Target, a (2Fe-2S) ferredoxin domain-containing protein from Archangiaceae: MSDARPVRPPWKSGFVLVCKKCSGNKNLDLRKWLERRLEAEGHDDEVKVLKVSCMDICPKGRVMAVVPPGPEGSPGGCYAVDPLHEREDFYRRVLKLLPEDHPKTH

Starting design, an 85-residue minibinder: DKKMEELNKELKKFVKKVNKKTGLKFSVEMKGDDIDFKFENKLSSSKKAFVQLAVLMNFFHAKSNGYSLEEALQEAIREIRSILQ

Backbone model:
């Protein structure tokens, strides 16, 4: 085809990078937990969790993850996440990627 | 999803342009939500991580927000050049 069609990602709002080389906790896969949590709260089409191969920083018992800057100046960052004890706090950080499209929120 | 396969093709083209402009030799492969880089260059681990993030953050941020890939490319190149000097 002479015209390349535009390709948009399947997510509307953002992405999170999770290092797949960090073992973290063998009984809890941070990526899968994040995906399930996003889906359970209806955000699975808004934010995509991507696995990446090389962060070269793998603190023991933690998983390196990167959150891009969000809307309205919400800063991103690079985090060493304890998947057992810090996953909920990290998830709330990920939620800052969502746009504020309900100004009368609870 | 077929959208992810097309994103892989675009990401590979993006990396090819980065290599051309920076003199690096690395490749990327995206299978579903799994992204792998392979470097031929002798770079420190921290520089490899920086290059991967510069590529992924600029590419996917542009794709997520509908921004120009050309602007994303120039920004990624600028960032990578800053750590190669």
């Amino acid at each position: 085809m002479s015209d390349a069609r535009p390709v948009r990602p399947p997510w509307k709002s953002g992405f999170v990078l999770v290092c797949k080389k960090c073992s973290g906790n063998k009984n809890l896969d941070l990526r899968k937990w994040l995906e399930r949590r996003l889906e359970a709260e209806g955000h699975d089409d808004e934010v995509k969790v991507l696995k990446v191969s090389c962060m070269d920083i793998c603190p023991k018992g933690r998983v390196m993850a990167v959150v891009p800057p969000g809307p309205e100046g919400s800063p991103g960052g690079c985090y060493a996440v304890d998947p057992l004890h810090e996953r909920e706090d990290f998830y709330r950080r990920v939620l800052k990627l969502l746009p504020e499209d309900h100004p009368k929120t609870h | 999803d077929k959208k992810m396969e097309e994103l892989n093709k675009e990401l590979k083209k993006f990396v090819k342009k980065v290599n051309k402009k920076t003199g690096l030799k690395f490749s990327v492969e995206m299978k579903g939500d799994d992204i792998d880089f392979k470097f031929e260059n002798k770079l420190s681990s921290s520089k490899k991580a920086f290059v991967q993030l510069a590529v992924l953050m600029n590419f996917f941020h542009a794709k997520s927000n509908g921004y120009s890939l050309e602007e994303a490319l120039q920004e990624a190149i600028r960032e990578i050049r800053s750590i190669l000097q």

The site centres on a hydrophobic patch of target strand residues, including Phe15, Leu17, Leu50 and Val52, bordered by loops carrying Trp11, Cys54 to Asp56, and Pro68. The binder meets it with two helices and its second strand, which pairs with the target backbone. Nothing here is measured: structures and binding effects alike are computed predictions.

Problem: In round 1, what do alanine 49 to serine and leucine 53 to isoleucine do to the binder's second helix?

Solution: Computed binding goes up, and this becomes the baseline. Ile53 settles against target Val66, which leucine only grazes, while Ser49 gives up alanine's packing on target Met55. The branched side chain may fit better, but neither replacement is tested alone.

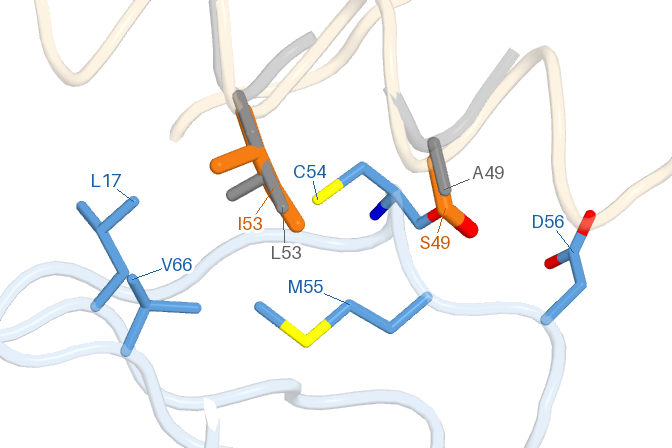
Alanine 49 to serine and leucine 53 to isoleucine near target Met55 and Val66, with old side chains gray, new ones orange and target residues blue. In every panel, a dashed line is a polar contact in that particular model; a bond that most other predictions lack is treated as absent in the text.

Problem: What follows from serine 45 to aspartate with phenylalanine 60 to tyrosine, in the same helix?

Solution: The modelled interaction gets much weaker, and no reliable pose emerges. Aspartate may repel target Asp56, serine's neighbour, while tyrosine brings a hydroxyl to the nonpolar site formed by target Trp11, Phe15 and Leu50.

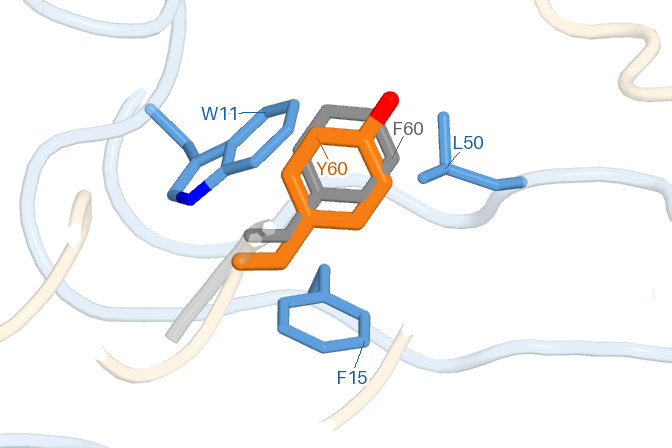
Phenylalanine 60 to tyrosine with target Trp11, Phe15 and Leu50.

Problem: How about glutamate 10 to methionine, in the first helix, with serine 45 to lysine?

Solution: This is a poorer predicted binder. The positions still touch target Val7 and Asp56 respectively, but lysine forms no salt bridge. Binder Phe60 also loses target Leu50, a possible cost.

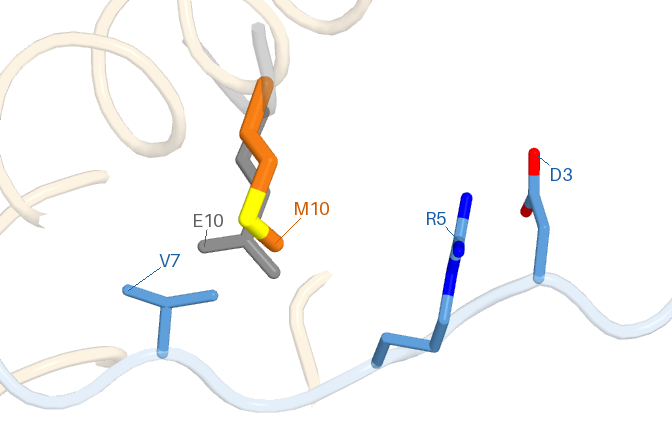
Glutamate 10 to methionine with target Asp3, Arg5 and Val7.

Problem: Round 4 brings methionine 4 to isoleucine and methionine 57 to alanine, one in each helix. What happens?

Solution: Computed binding falls sharply, leaving the pose uncertain. In the baseline, Met4 rests on target Pro10 and Trp11, and Met57 spans target Phe15, Leu17, Val66 and Pro68. Alanine probably leaves much of that surface uncovered.

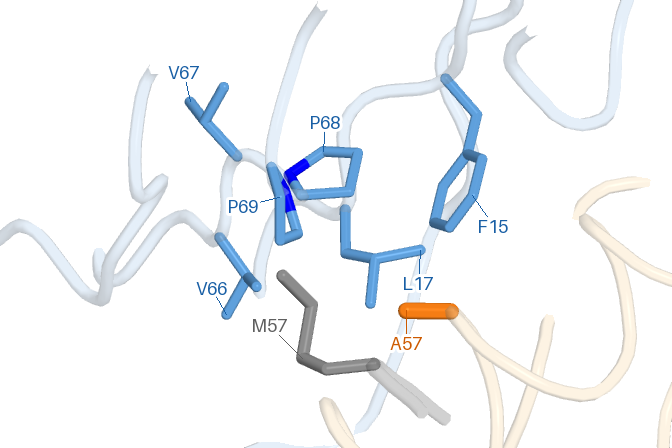
Methionine 57 to alanine with target Phe15, Leu17, Val66 and Pro68.

Problem: What of aspartate 33 to tyrosine, in a loop, with isoleucine 35 to tryptophan, in the adjoining strand?

Solution: The pair is predicted to be severely damaging, with no dependable pose. Both original residues hydrogen-bond to the backbone of target Lys51, and Asp33 forms a salt bridge with target Arg31. Bulky rings may crowd this pairing.

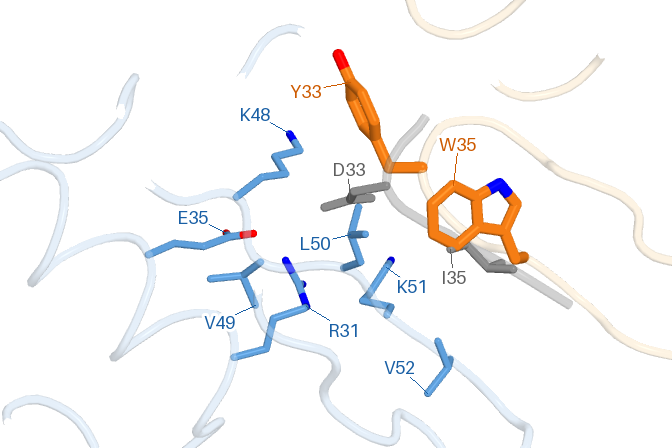
Aspartate 33 to tyrosine and isoleucine 35 to tryptophan, laid onto the earlier pose, with target Arg31, Leu50 and Lys51.

Problem: At the binder's N-terminus, how do aspartate 1 to serine and lysine 3 to phenylalanine fare?

Solution: The modelled interaction gets stronger, and both are kept. Position 1 has no lasting contact either way. Lys3 only brushes target Val7 and Arg8, whereas Phe3 lies against target Trp11, a plausible aromatic gain. The pose also shifts, bringing binder Asp33 into a salt bridge with target Lys48.

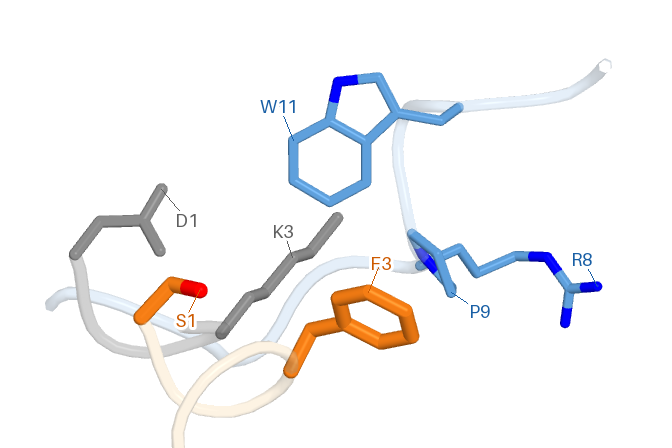
Lysine 3 to phenylalanine and aspartate 1 to serine with target Arg8, Pro9 and Trp11.

Problem: What comes of aspartate 33 to alanine with asparagine 65 to serine, in the second helix?

Solution: Computed binding goes down. Ala33 keeps its backbone bond and removes a like charge near target Glu35, but loses the bridge to target Lys48. Ser65 drops asparagine's hydrogen bonds to the backbone of target Pro69 and Gly70. Either loss could matter.

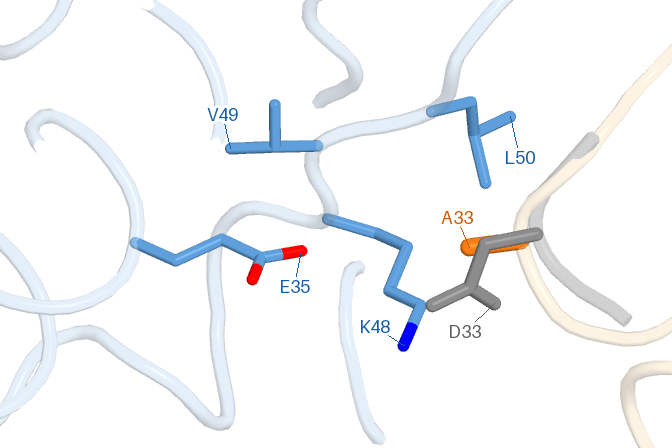
Aspartate 33 to alanine with target Glu35, Lys48 and Leu50.

Problem: Round 8 takes aspartate 33 to leucine and, in the strand, aspartate 36 to leucine. What is the effect?

Solution: This is a far poorer predicted binder, without a trustworthy pose. The aspartates pair with target Lys48 and Lys20 respectively, so losing both charges probably unsettles this edge.

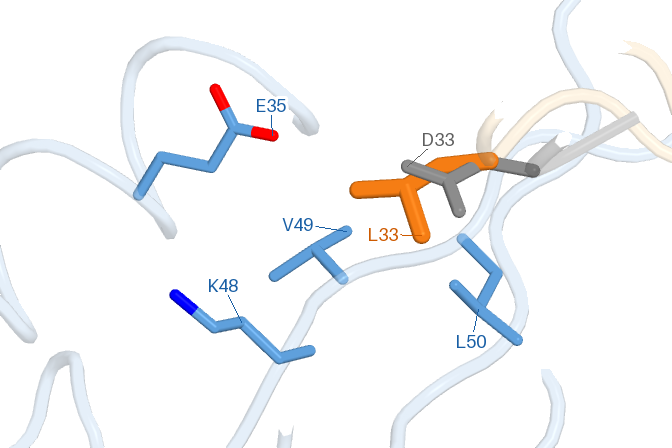
Aspartate 33 to leucine with target Glu35, Lys48 and Leu50.

Problem: And methionine 4 to arginine with phenylalanine 60 to aspartate?

Solution: The modelled interaction weakens greatly, and the binder cannot be placed with confidence. Met4 now only skims target Leu50, but Phe60 nestles among target Phe15, Leu17, Leu50 and Pro68. Burying a charge there is the likelier difficulty.

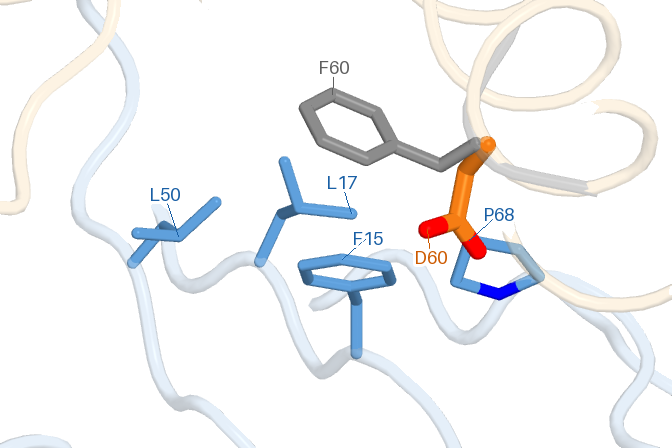
Phenylalanine 60 to aspartate, laid onto the earlier pose, with target Phe15, Leu17, Leu50 and Pro68.

Problem: Where do phenylalanine 37 to valine, in the strand, and asparagine 65 to glutamine lead?

Solution: Together they are predicted to be damaging. Val37 keeps the backbone bond to target Ser53 but no longer reaches target Val52. Gln65, like serine earlier, misses target Pro69 and Gly70, suggesting that asparagine's length suits that loop.

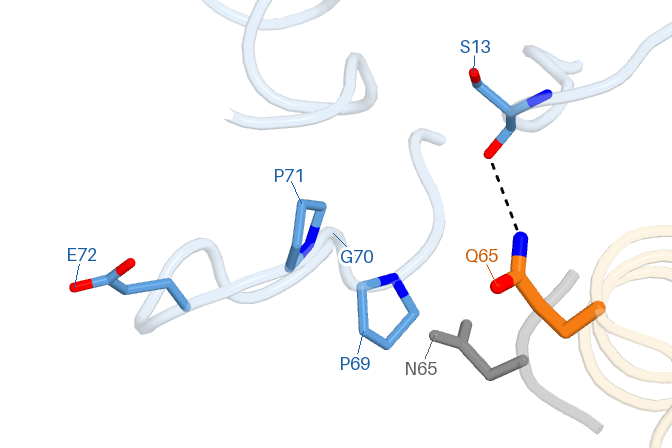
Asparagine 65 to glutamine with target Ser13, Pro69 and Gly70.

Problem: How does the design respond to aspartate 34 to leucine, in the strand, with phenylalanine 60 to methionine?

Solution: Computed binding drops steeply. Leu34 touches more of the target but forfeits the salt bridge to target Lys51. Met60 keeps target Phe15, Leu17 and Pro68 while losing Leu50. Hydrophobicity alone appears insufficient.

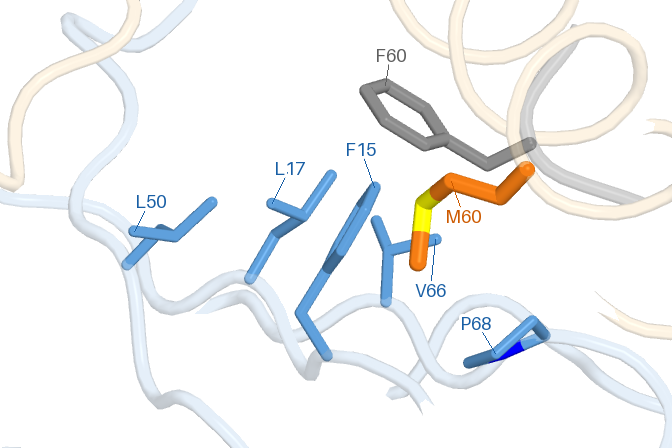
Phenylalanine 60 to methionine with target Phe15, Leu17, Leu50 and Pro68.

Problem: Round 12 makes valine 51 to isoleucine and glutamine 52 to lysine, in the second helix. What results?

Solution: The pair is predicted to be advantageous and enters the baseline. Position 51 stays clear of the target. Where Gln52 makes only glancing contact, Lys52 hydrogen-bonds to the backbone of target Cys54, lies along Met55 and forms a salt bridge with Asp56. Binder Lys48 and Ser49 also engage this loop, which seems to welcome positive charge here.

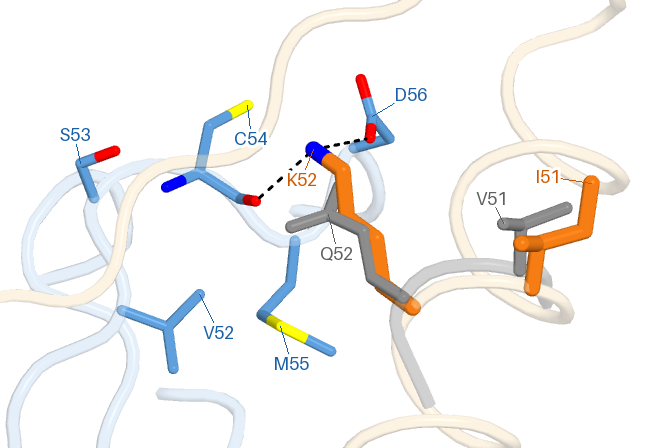
Glutamine 52 to lysine and valine 51 to isoleucine with target Cys54, Met55 and Asp56.

Problem: What about phenylalanine 3 to tyrosine with leucine 56 to valine, in the second helix?

Solution: The modelled interaction gets weaker. Tyr3 adds target Pro9 to Pro10 and Trp11, but the shorter Val56 keeps only target Leu17, losing Val52. Binder Lys48 also loses its bridge to target Asp56, so the cause is unclear.

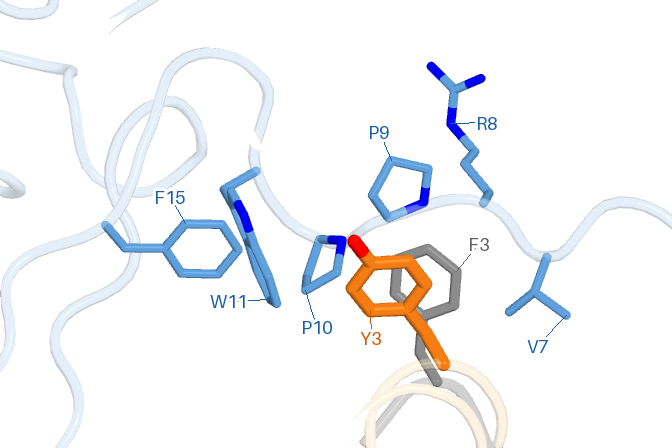
Phenylalanine 3 to tyrosine with target Pro9, Pro10 and Trp11.

Problem: What do phenylalanine 3 to tryptophan and aspartate 33 to glycine bring?

Solution: The result is a much poorer predicted binder. Trp3 leaves target Pro10 and Trp11 for Phe15. Gly33 keeps its backbone bond but loses both target Lys48 and Leu50, and its flexibility may loosen the loop.

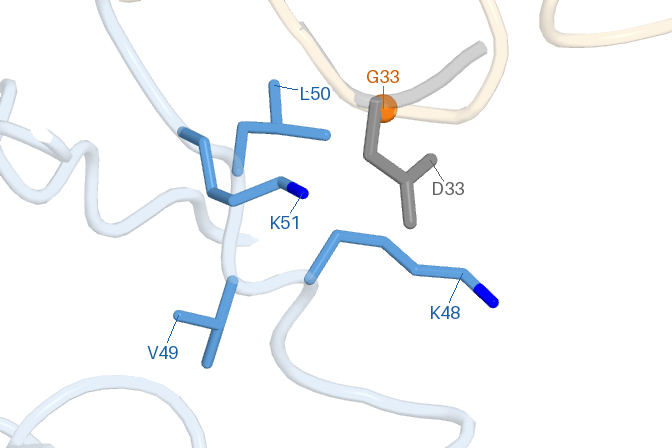
Aspartate 33 to glycine with target Lys48, Leu50 and Lys51.

Problem: In round 15, how do isoleucine 35 to threonine and, in the second helix, serine 64 to aspartate fare?

Solution: Computed binding goes far down, with no convincing pose. Threonine offers less nonpolar surface to target Leu50 and Val52. Aspartate may sit badly by the backbone of target Pro69, where serine makes a hydrogen bond.

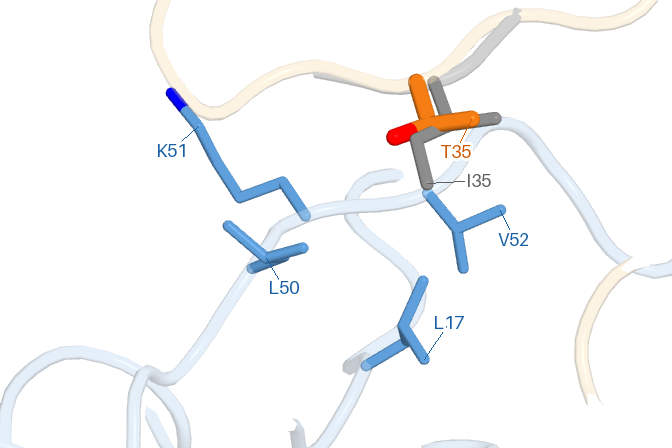
Isoleucine 35 to threonine with target Leu17, Leu50 and Val52.

Problem: What is the effect of aspartate 34 to alanine with serine 49 to lysine?

Solution: They make a poorer predicted binder. Ala34 loses salt bridges to target Lys20 and Lys51. Lys49 gives up serine's hydrogen bond to the backbone of target Met55, and binder Lys48 loses target Asp56. Another lysine here apparently cannot compensate.

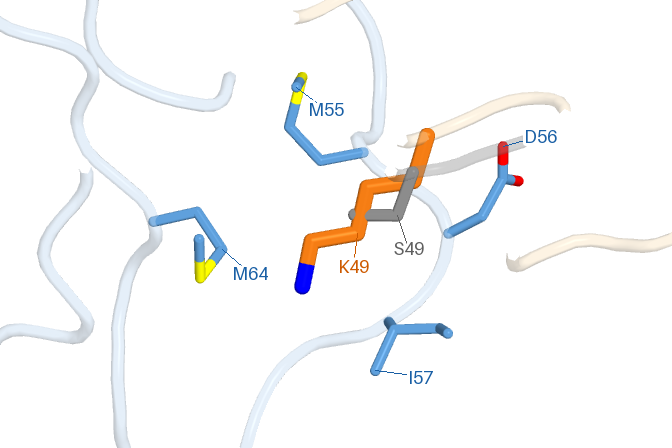
Serine 49 to lysine with target Met55, Asp56 and Ile57.

Problem: What happens with aspartate 36 to tyrosine and methionine 57 to isoleucine?

Solution: The modelled interaction weakens. Tyr36 still touches target Ser53 but loses the hydrogen bond. Ile57 retains target Val66 while losing Pro68, Pro69 and Gly77, so methionine's flexible reach probably matters.

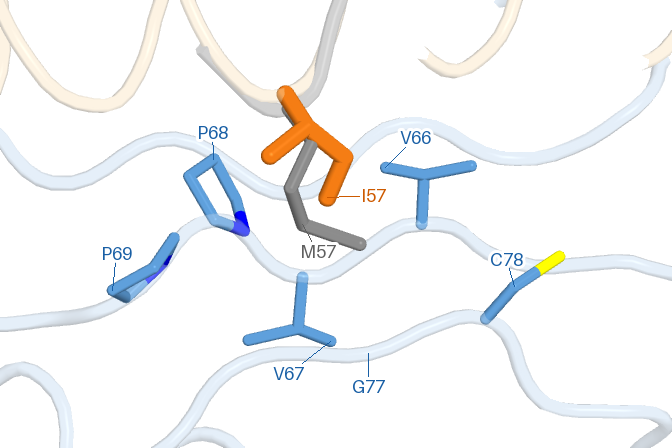
Methionine 57 to isoleucine with target Val66, Pro68, Pro69 and Gly77.

Problem: How about isoleucine 35 to glutamine with lysine 63 to leucine, in the second helix?

Solution: These are predicted to be highly damaging, and the pose is unresolved. Glutamine brings a polar amide to target Leu50 and Val52, again suggesting a need for isoleucine's nonpolar shape. Replacing Lys63, which rests on target Phe15, may contribute.

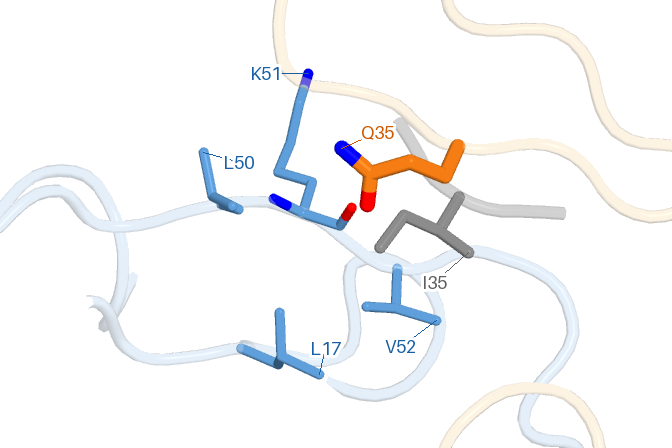
Isoleucine 35 to glutamine with target Leu17, Leu50 and Val52.

Problem: Round 19 applies aspartate 34 to glutamate and isoleucine 53 to valine. What follows?

Solution: Computed binding goes up, and both are carried forward. Glu34 keeps the bridge to target Lys20, loses that to Lys51, and lies against both lysines and Ser53. Binder Ile35 gains a backbone bond to target Ser53. Val53 loosens isoleucine's contact with target Met55 and Cys78. A better-seated strand may explain the gain, though the contacts do not settle it.

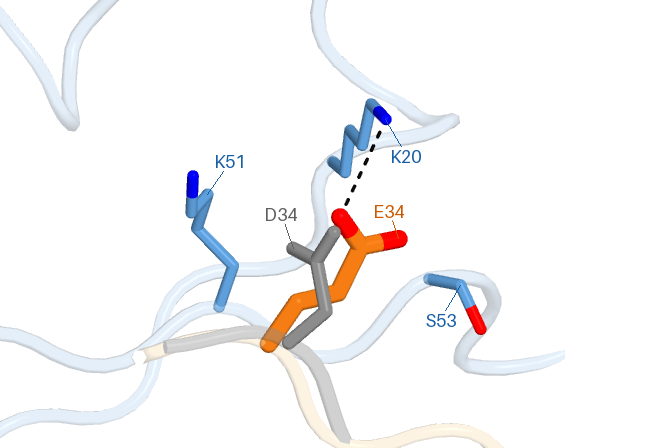
Aspartate 34 to glutamate with target Lys20, Lys51 and Ser53.

This last baseline is the best design, a far better predicted binder than the start, with a confidently modelled interface: SKFMEELNKELKKFVKKVNKKTGLKFSVEMKGDEIDFKFENKLSSSKKSFIKVAVLMNFFHAKSNGYSLEEALQEAIREIRSILQ

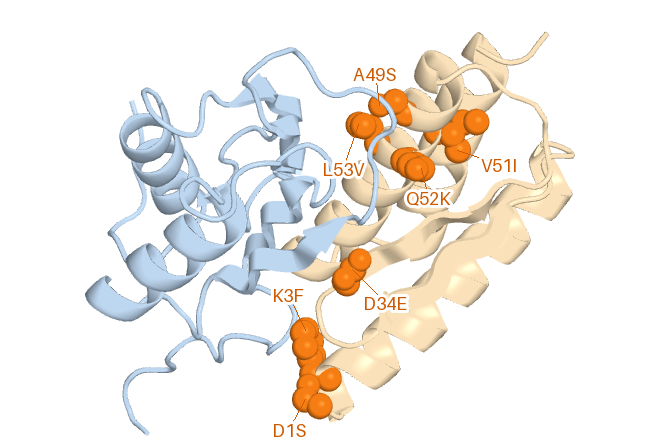
The final complex, target pale blue and binder pale orange, with side chains that differ from the start as orange spheres.

What does this target want? Because replacements come in pairs, individual roles remain inferences. The predictions favor a hydrophobic centre, with binder Phe60 over target Phe15, Leu17, Leu50 and Pro68, and Met57 reaching target Val66 and Pro69. They favor Ile35 in a strand paired with target Lys51 and Ser53, flanked by acidic residues at 33, 34 and 36 and by Phe37.

At the rim, they favor binder Phe3 on target Trp11, Lys48 and Lys52 beside target Asp56, a small serine at 49, and Asn65 bonded to the backbone of target Pro69 and Gly70. They disfavor polar or bulky substitutes at 35, shorter side chains at 57, stripping the strand's negative charges, and tyrosine, aspartate or methionine at 60.